The target is a bacterial FadR/GntR family transcriptional regulator.

Target sequence: MPLSAQQLAAQKNLSYVLAEKLAQRILKGEYEPGTILPGEIELGEQFGVSRTAVREAVKTLTAKGMVLPRPRIGTRVMPQSNWNFLDQELLTWWMTEENFHQVIAPPPPPPPPPPPPPPPPPP

Starting minibinder sequence: SRRRRRRRRFRRVLRRPIRILRFMLRRARAGRADDPALRRNLRKSIRIYRSQLAELKAADAADDDDDDD

Folding the sequences together gives this model.
Amino acid sequence: MPLSAQQLAAQKNLSYVLAEKLAQRILKGEYEPGTILPGEIELGEQFGVSRTAVREAVKTLTAKGMVLPRPRIGTRVMPQSNWNFLDQELLTWWMTEENFHQVIAPPPPPPPPPPPPPPPPPP
Amino acid sequence: SRRRRRRRRFRRVLRRPIRILRFMLRRARAGRADDPALRRNLRKSIRIYRSQLAELKAADAADDDDDDD
């Protein structure tokens, strides 16, 4: 049963990466507040990780106030009014996904137009 | 001193979360949907970070007062 130190570190890395990916889905609105996340088996299949790694990721998000696991109901996505903004990792995730330009830099310049690809040359 | 240098580093670390939270609060106030629970959470969090900054500044002032003797 006891894993080696390297195996434990790898398992913790997988659960941390999963926690960040789930947080990104919540921040993007792919999991809306008030909804129930997929279960442990489904999340393990979607992300290619063990159910233990999923449980640890959910514990991480629970500690940040982003989700609330409930027996028989599932893990509910919580509104931002419930989030622990004293958790600086959560603030880093929030900044990375949607809003880092507006917080890190002075007032933003006008958005640059996306350059279109050049048209194909005519025959 | 080491204590002063460590407190200066902590003050710098605390300013970034405050800046982020103030930006989030401005967005919450400007948004179409009113969310007073989110605004309360953001204000509470800012207050806690600012209290930590005030404690660090008070500790620096106390160290300066030791030089008056």

All structures and binding effects described here are computed predictions, not measurements.

## Design 1: R19→P and L21→I

Should the binder adopt R19→P and L21→I, it is predicted to hold the target more weakly. In the binder's first helix, L21 rests against the target's F85, whereas isoleucine meets target L91 instead. R19 has no stable partner, and proline there only grazes target V103. Either losing the F85 contact or putting proline in a helix could be responsible. The starting binder remains the parent sequence, on which the next mutations are made.

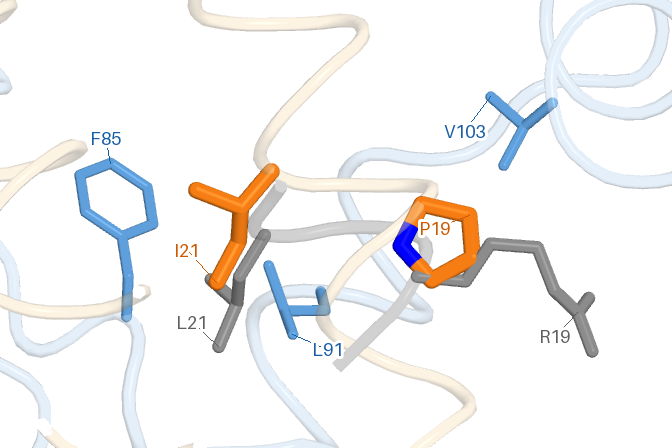
L21→I and R19→P near target F85, L91 and V103, with old side chains in gray, new ones in orange and target residues in blue. Throughout, dashed lines are the polar contacts of just the one model drawn; some don't hold up in repeat predictions, and the text doesn't count them.

## Design 2: L38→T

In the L38→T variant, predicted recognition of the target is poorer. L38, in the binder's second helix, lies against target Q80, S81 and F85. Threonine keeps Q80 and forms a hydrogen bond to the backbone of S81, but no longer reaches F85. The new bond apparently cannot replace leucine's nonpolar contact with the ring, and L38 stays.

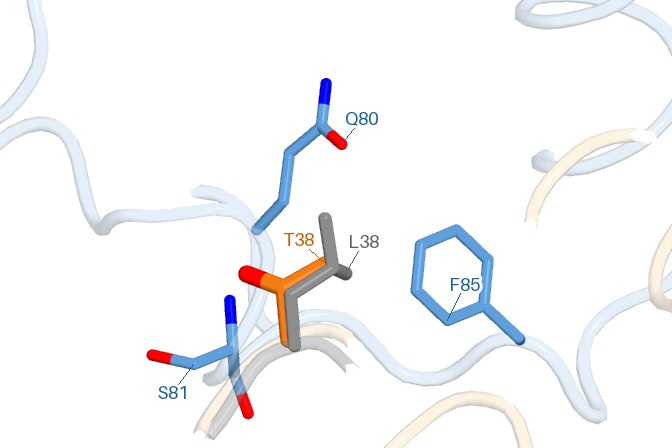
L38→T beside target Q80, S81 and F85.

## Design 3: R12→Y and V13→E

Once R12→Y and V13→E are made, the binder is expected to grip the target more tightly than the parent sequence does. The contacts don't explain why. Both positions are in the first helix, where, before and after, residue 12 has no lasting contact and residue 13 just brushes target Q88. Both mutations are carried forward.

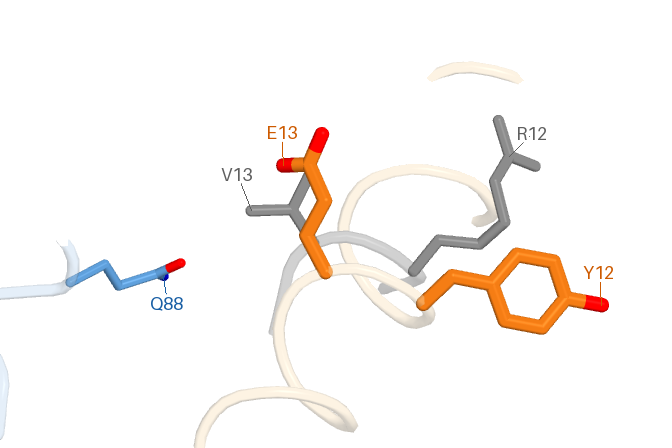
R12→Y and V13→E with target Q88.

## Design 4: F23→L and L42→I

For F23→L with L42→I, the predicted outcome is a gain of affinity. In the first helix, F23 touches target W94, N99, Q102 and V103, while the smaller leucine settles against W94 and M95. In the second helix, residue 42 keeps its contact with target F85. Binder S45 now meets F85 too, although binder Y49 loses its hydrogen bond to that residue's backbone.

Leucine may fit the nonpolar surface of W94 and M95 better, but neither mutation can be credited alone. Both join the parent sequence.

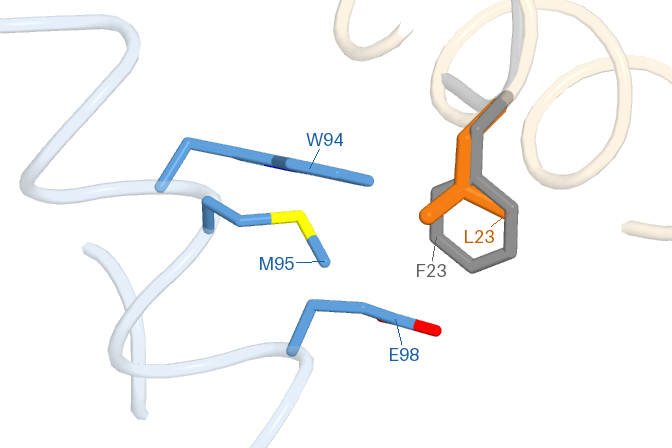
F23→L near target W94, M95 and E98, with the old binder overlaid on the new pose.

## Design 5: R32→M and N41→V

What R32→M and N41→V do to modelled binding is weaken it. N41, in the second helix, hydrogen bonds to the target backbone at Q80, S81 and W83. Valine preserves its packing against target S81 and F85 but has no polar group to make those bonds, which is the likelier cause of the decline. The binder's loop residue 32 gives up only a faint contact with target P109, and binder M24 gains one with target L91. Neither mutation is kept.

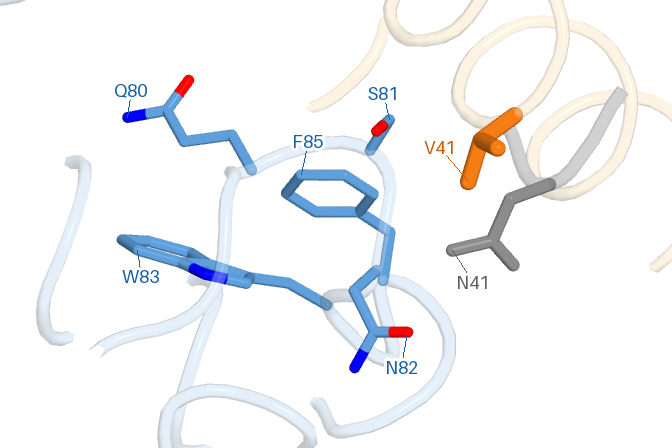
N41→V among target Q80, S81, N82, W83 and F85.

## Design 6: M24→F and L38→N

In predicted binding, the variant with M24→F and L38→N falls far short of the parent sequence. M24, in the first helix, spans target F85 and W94, whereas phenylalanine contacts W94 and E98. Asparagine at 38 hydrogen bonds to target Q80 but lets go of S81 and F85.

The pose shifts as well. Binder I20 and L23 leave W94, and binder S45 leaves F85, though Y49 regains its bond to the F85 backbone. Lost packing around the two aromatic rings plausibly explains the drop, and the pair is discarded.

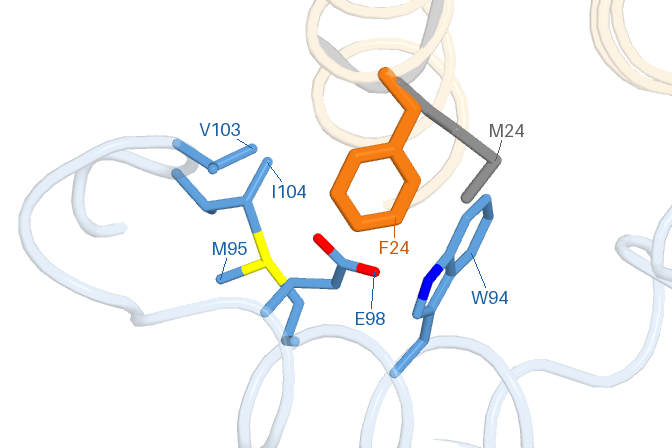
M24→F near target W94, M95, E98, V103 and I104, with the old binder overlaid on the new pose.

## Design 7: L38→R and N41→W

With L38→R and N41→W, the target is expected to be held far more weakly. No reliable bound arrangement emerges, so the new contacts are unknown. In the parent sequence, both residues lie against target S81 and F85, with N41 bonded to the nearby backbone. A long charged chain and a bulky ring probably suit that close fit poorly, and neither is retained.

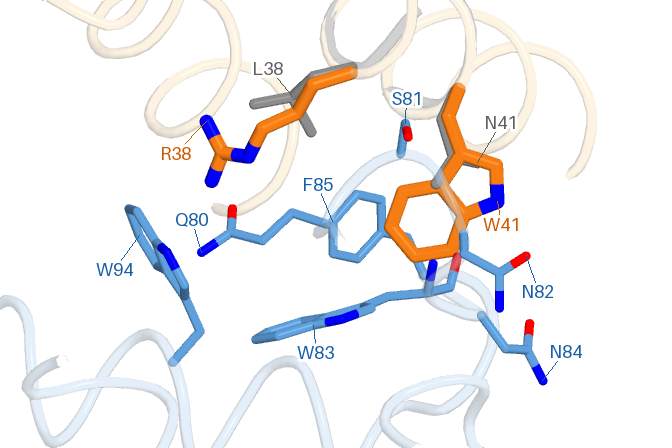
N41→W and L38→R overlaid on the earlier design's pose, with target Q80 through F85 and W94.

## Design 8: L21→K and N41→R

In the variant with L21→K and N41→R, computed recognition is much poorer. The binder cannot be placed with confidence, so any explanation rests on the parent sequence, which stays as it is. There, L21 touches target F85 and L91, nonpolar neighbors ill suited to lysine's charge. Arginine can donate hydrogen bonds, but it may be too long to reproduce those of N41.

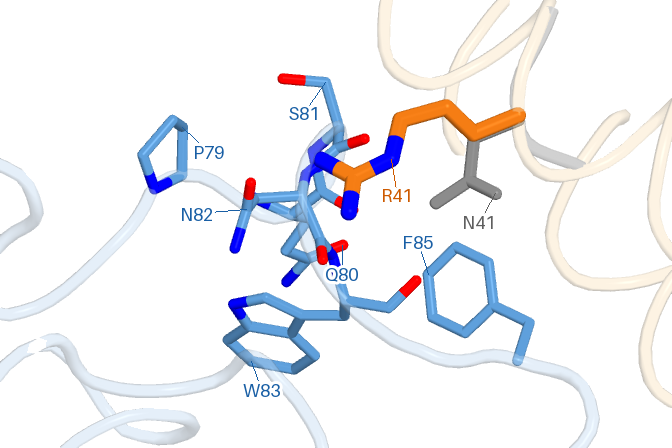
N41→R overlaid on the earlier design's pose, with target P79 through W83 and F85.

## Design 9: M24→H and I42→Y

Once M24→H and I42→Y are made, the predicted grip is far looser than that of the parent sequence. Histidine keeps target W94 but loses F85, while tyrosine at 42 still touches F85. The binder shifts, losing the contacts of its R16, P17 and I20 with target T92, Q88 and L91, respectively. Its P17 now meets L91, L21 meets W94, and Y49 bonds to the F85 backbone. Rigid rings may fit these positions less well than methionine and isoleucine. Both mutations are dropped.

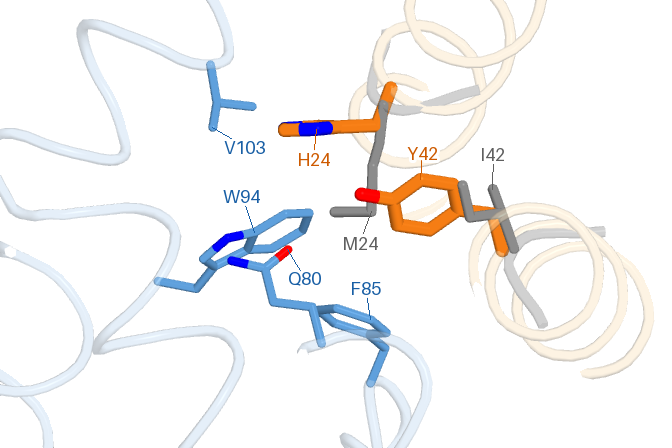
M24→H and I42→Y near target Q80, F85, W94 and V103, with the old binder overlaid on the new pose.

## Design 10: R32→L and N41→F

For R32→L with N41→F, the prediction is a large loss of affinity. The modelled complex is too uncertain to show new contacts. Since R32 only skims target P109 in the parent sequence, suspicion falls on position 41, where phenylalanine adds bulk and cannot make asparagine's hydrogen bonds. The parent sequence is unchanged.

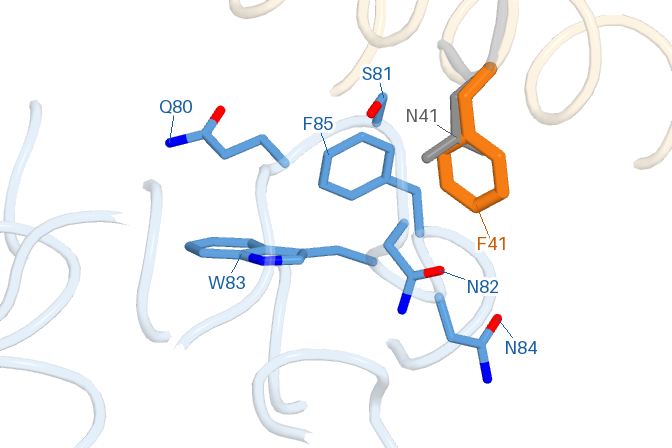
N41→F overlaid on the earlier design's pose, with target Q80 through F85.

## Design 11: R8→A

R8→A leaves predicted binding about as it is. Neither arginine nor alanine at this first-helix position makes a lasting contact with the target, which fits the neutral result. With no gain to carry forward, R8 stays.

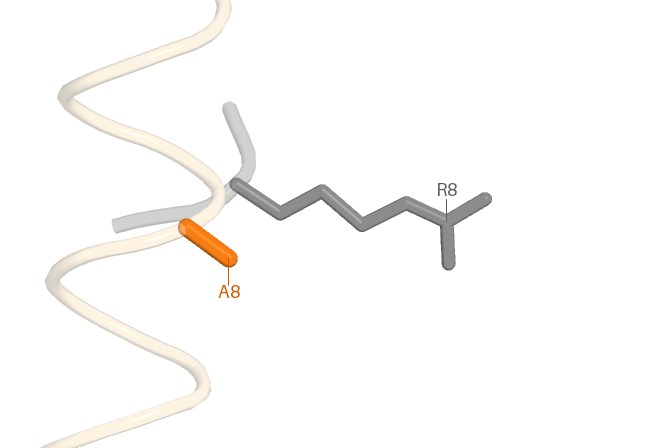
R8→A, with no target residue near enough to draw.

## Design 12: L23→F and L38→I

The modelled binding of the variant with L23→F and L38→I greatly underperforms that of the parent sequence. Back at position 23, phenylalanine touches target M95 but not W94, and binder I20 loses W94 too. Isoleucine at 38 keeps target Q80 and S81 but misses F85, although binder Y49 recovers its bond to the F85 backbone.

Like threonine, isoleucine branches close to the backbone, so reaching F85 may depend on leucine's shape. The two mutations' effects can't be separated, and neither is kept.

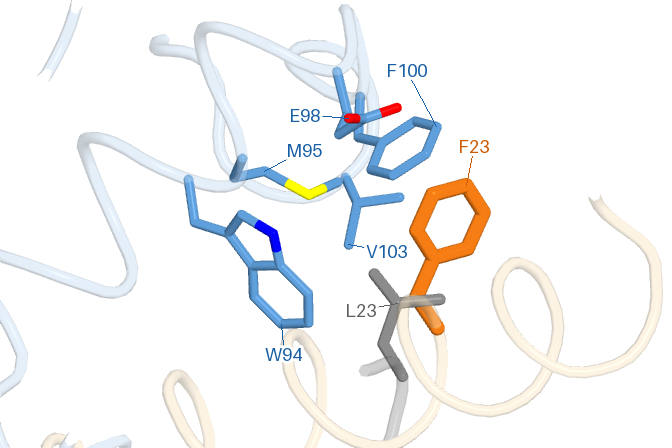
L23→F with target W94, M95, E98, F100 and V103.

## Design 13: K57→Q

Should K57→Q be adopted, the target is predicted to be held about equally tightly. This second-helix position has no consistent partner on the target with either side chain, so its charge seems to matter little. The parent sequence keeps K57.

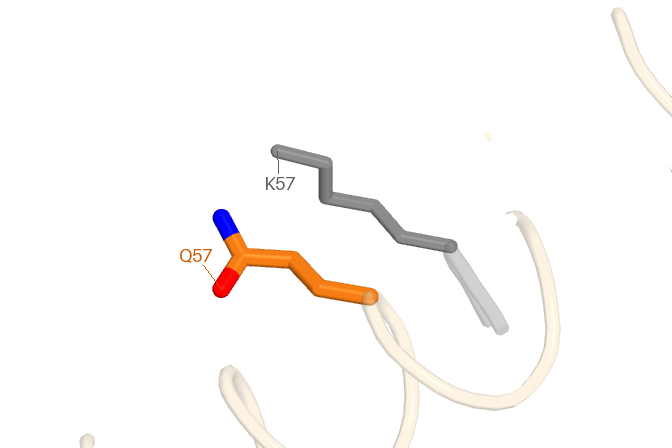
K57→Q, with no target residue close enough to appear.

## Design 14: R16→K and S45→N

With R16→K and S45→N, predicted recognition of the target is poorer. R16, in the first helix, hydrogen bonds to target T92, which the shorter lysine scarcely reaches. In the second helix, asparagine at 45 keeps serine's contact with target F85 and adds L86. The lost bond may outweigh that addition, or asparagine may crowd the site. Both mutations are set aside.

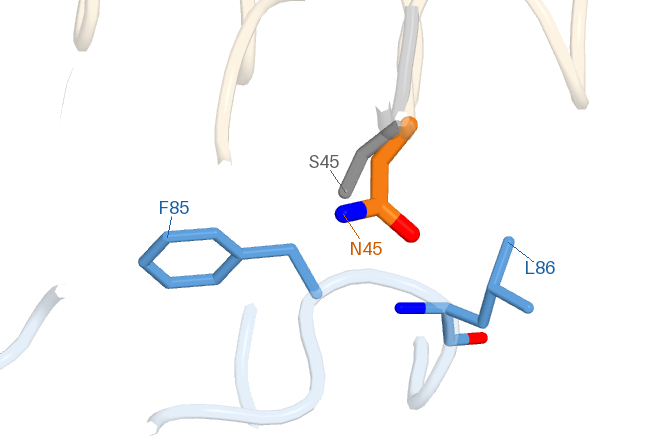
S45→N beside target F85 and L86.

## Design 15: R27→P and R32→E

Once R27→P and R32→E are in place, the binder is expected to grip far more loosely than the parent sequence. R27, in the first helix, lies against target W94 and forms a salt bridge with E98. Proline does neither and may also distort the helix. Binder L23 loses W94 as well, and residue 32 loses its slight touch on target P109. Position 27 looks the likelier cause, and the pair goes no further.

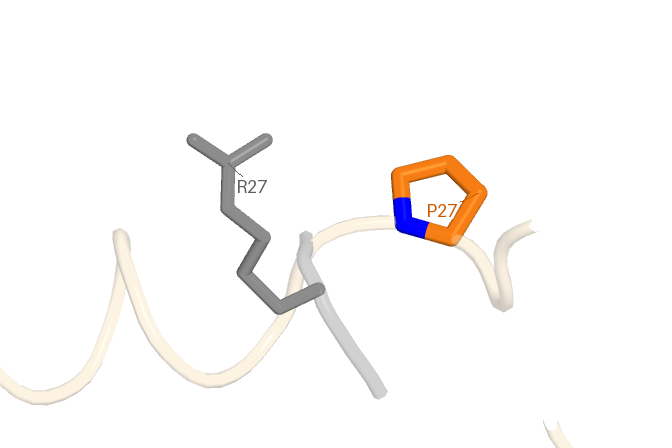
R27→P, with the old binder overlaid on the new pose and no target residue near enough to draw.

## Design 16: M24→V

For M24→V, the predicted outcome is a large loss of affinity. Valine still touches target W94 but no longer reaches F85, the same contact that phenylalanine and histidine lose here. This time the mutation stands alone, which makes a stronger case that methionine's long, flexible chain matters for spanning both rings. M24 stays.

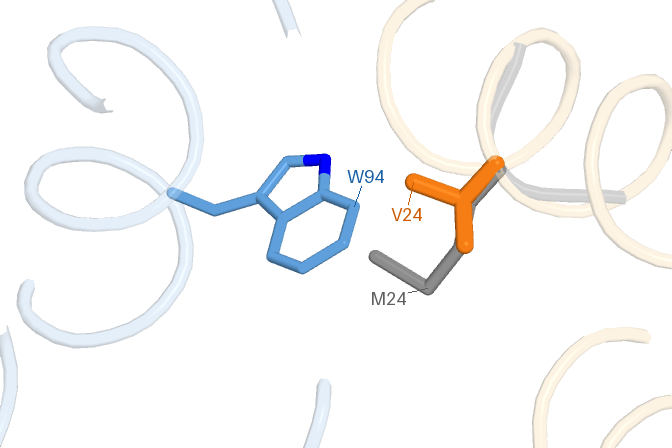
M24→V beside target W94, with the old binder overlaid on the new pose.

## Design 17: R27→Y and N41→K

What R27→Y and N41→K do to computed binding is weaken it sharply. Tyrosine at 27 contacts target P106, giving up W94 and the salt bridge to E98. Lysine at 41 still bonds to the target backbone at S81 and W83, but not at Q80. The binder also moves, and its S45 leaves target F85. Losses on either helix could contribute, and neither mutation is retained.

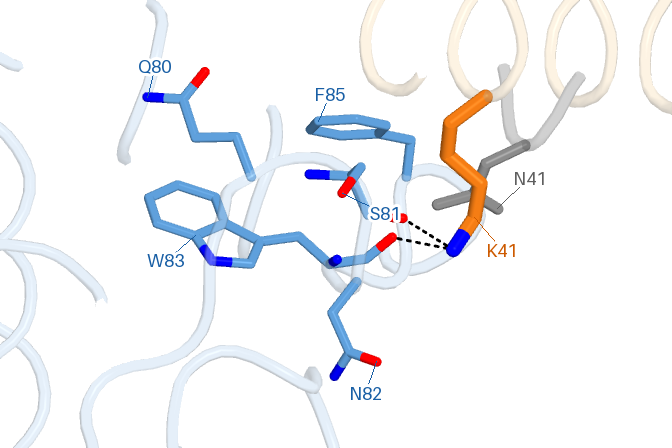
N41→K among target Q80, S81, N82, W83 and F85.

## Design 18: A37→G and Y49→F

Predicted binding for the variant with A37→G and Y49→F roughly parallels that of the parent sequence. In the second helix, residue 37 only grazes target S81 either way, though neighboring L38 loses its contact with S81. Phenylalanine at 49 stays against target L86 but lacks the hydroxyl that bonds to its backbone, suggesting that this bond is dispensable here. A37 and Y49 remain.

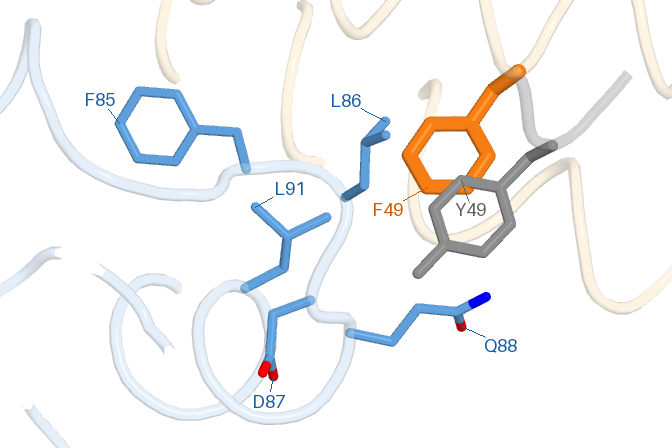
Y49→F with target F85, L86, D87, Q88 and L91.

## Design 19: P17→N

Should P17→N be adopted, the target is predicted to be held more tightly. Proline in the first helix rests against target Q88, whereas asparagine meets L91. Binder Y49 also gains a contact with L91 and recovers its hydrogen bond to the target's F85 backbone. That bond appears in several poorer designs too, so closer packing around L91, or a helix freed of proline, is the more plausible reason. The mutation is kept.

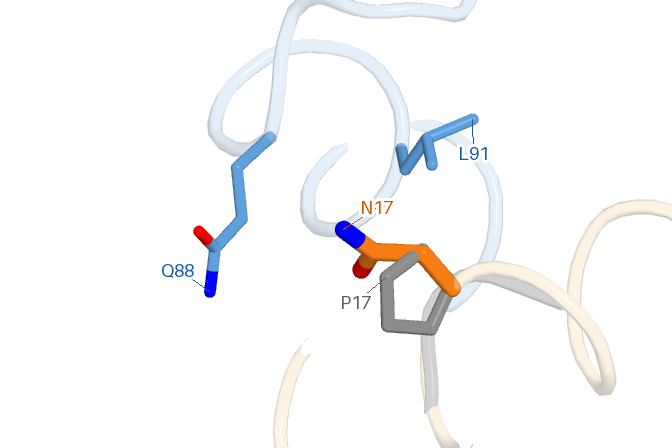
P17→N beside target Q88 and L91.

## The resulting binder

The best design overall is design 19, which carries R12→Y, V13→E, P17→N, F23→L and L42→I. Its predicted binding is far better than the starting binder's, and its interface is modelled with confidence.

Final sequence: SRRRRRRRRFRYELRRNIRILRLMLRRARAGRADDPALRRNIRKSIRIYRSQLAELKAADAADDDDDDD

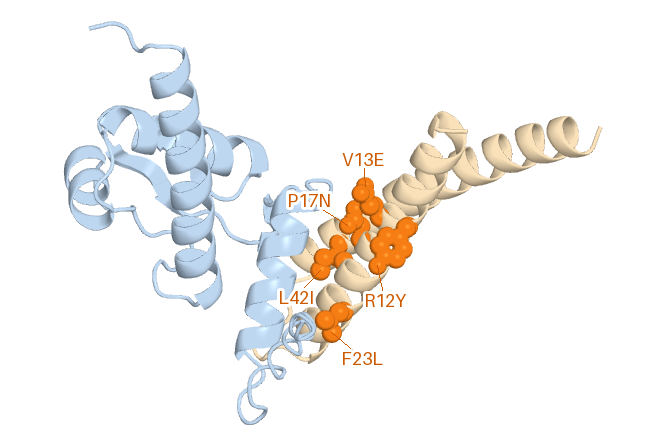
The whole final complex, with the target in pale blue, the binder in pale orange and side chains that differ from the start as orange spheres.

## What this target wants

The predictions favor well-fitted nonpolar side chains over target F85, L91, W94 and M95. On the binder's first helix, that means I20, L21 and L23, with a flexible methionine at 24 spanning F85 and W94, and asparagine in preference to proline at 17. On the second helix, leucine at 38, isoleucine at 42 and a small serine at 45 gather around F85. Binder I48 and an aromatic ring at 49 cover target L86.

They also favor specific polar partners: asparagine at 41 for the target backbone at Q80, S81 and W83, and arginines at 16 and 27 for target T92 and E98. Every design that replaces one of these fares worse, though always alongside a second mutation. Binder positions 8 and 57 tolerate the substitutions tried.

The clearest things to avoid are short, branched replacements at 24 and 38 that no longer reach F85. Paired mutations also argue against rings at 24, bulky or charged residues at 41, a charge at 21 or 38, and new prolines in the first helix.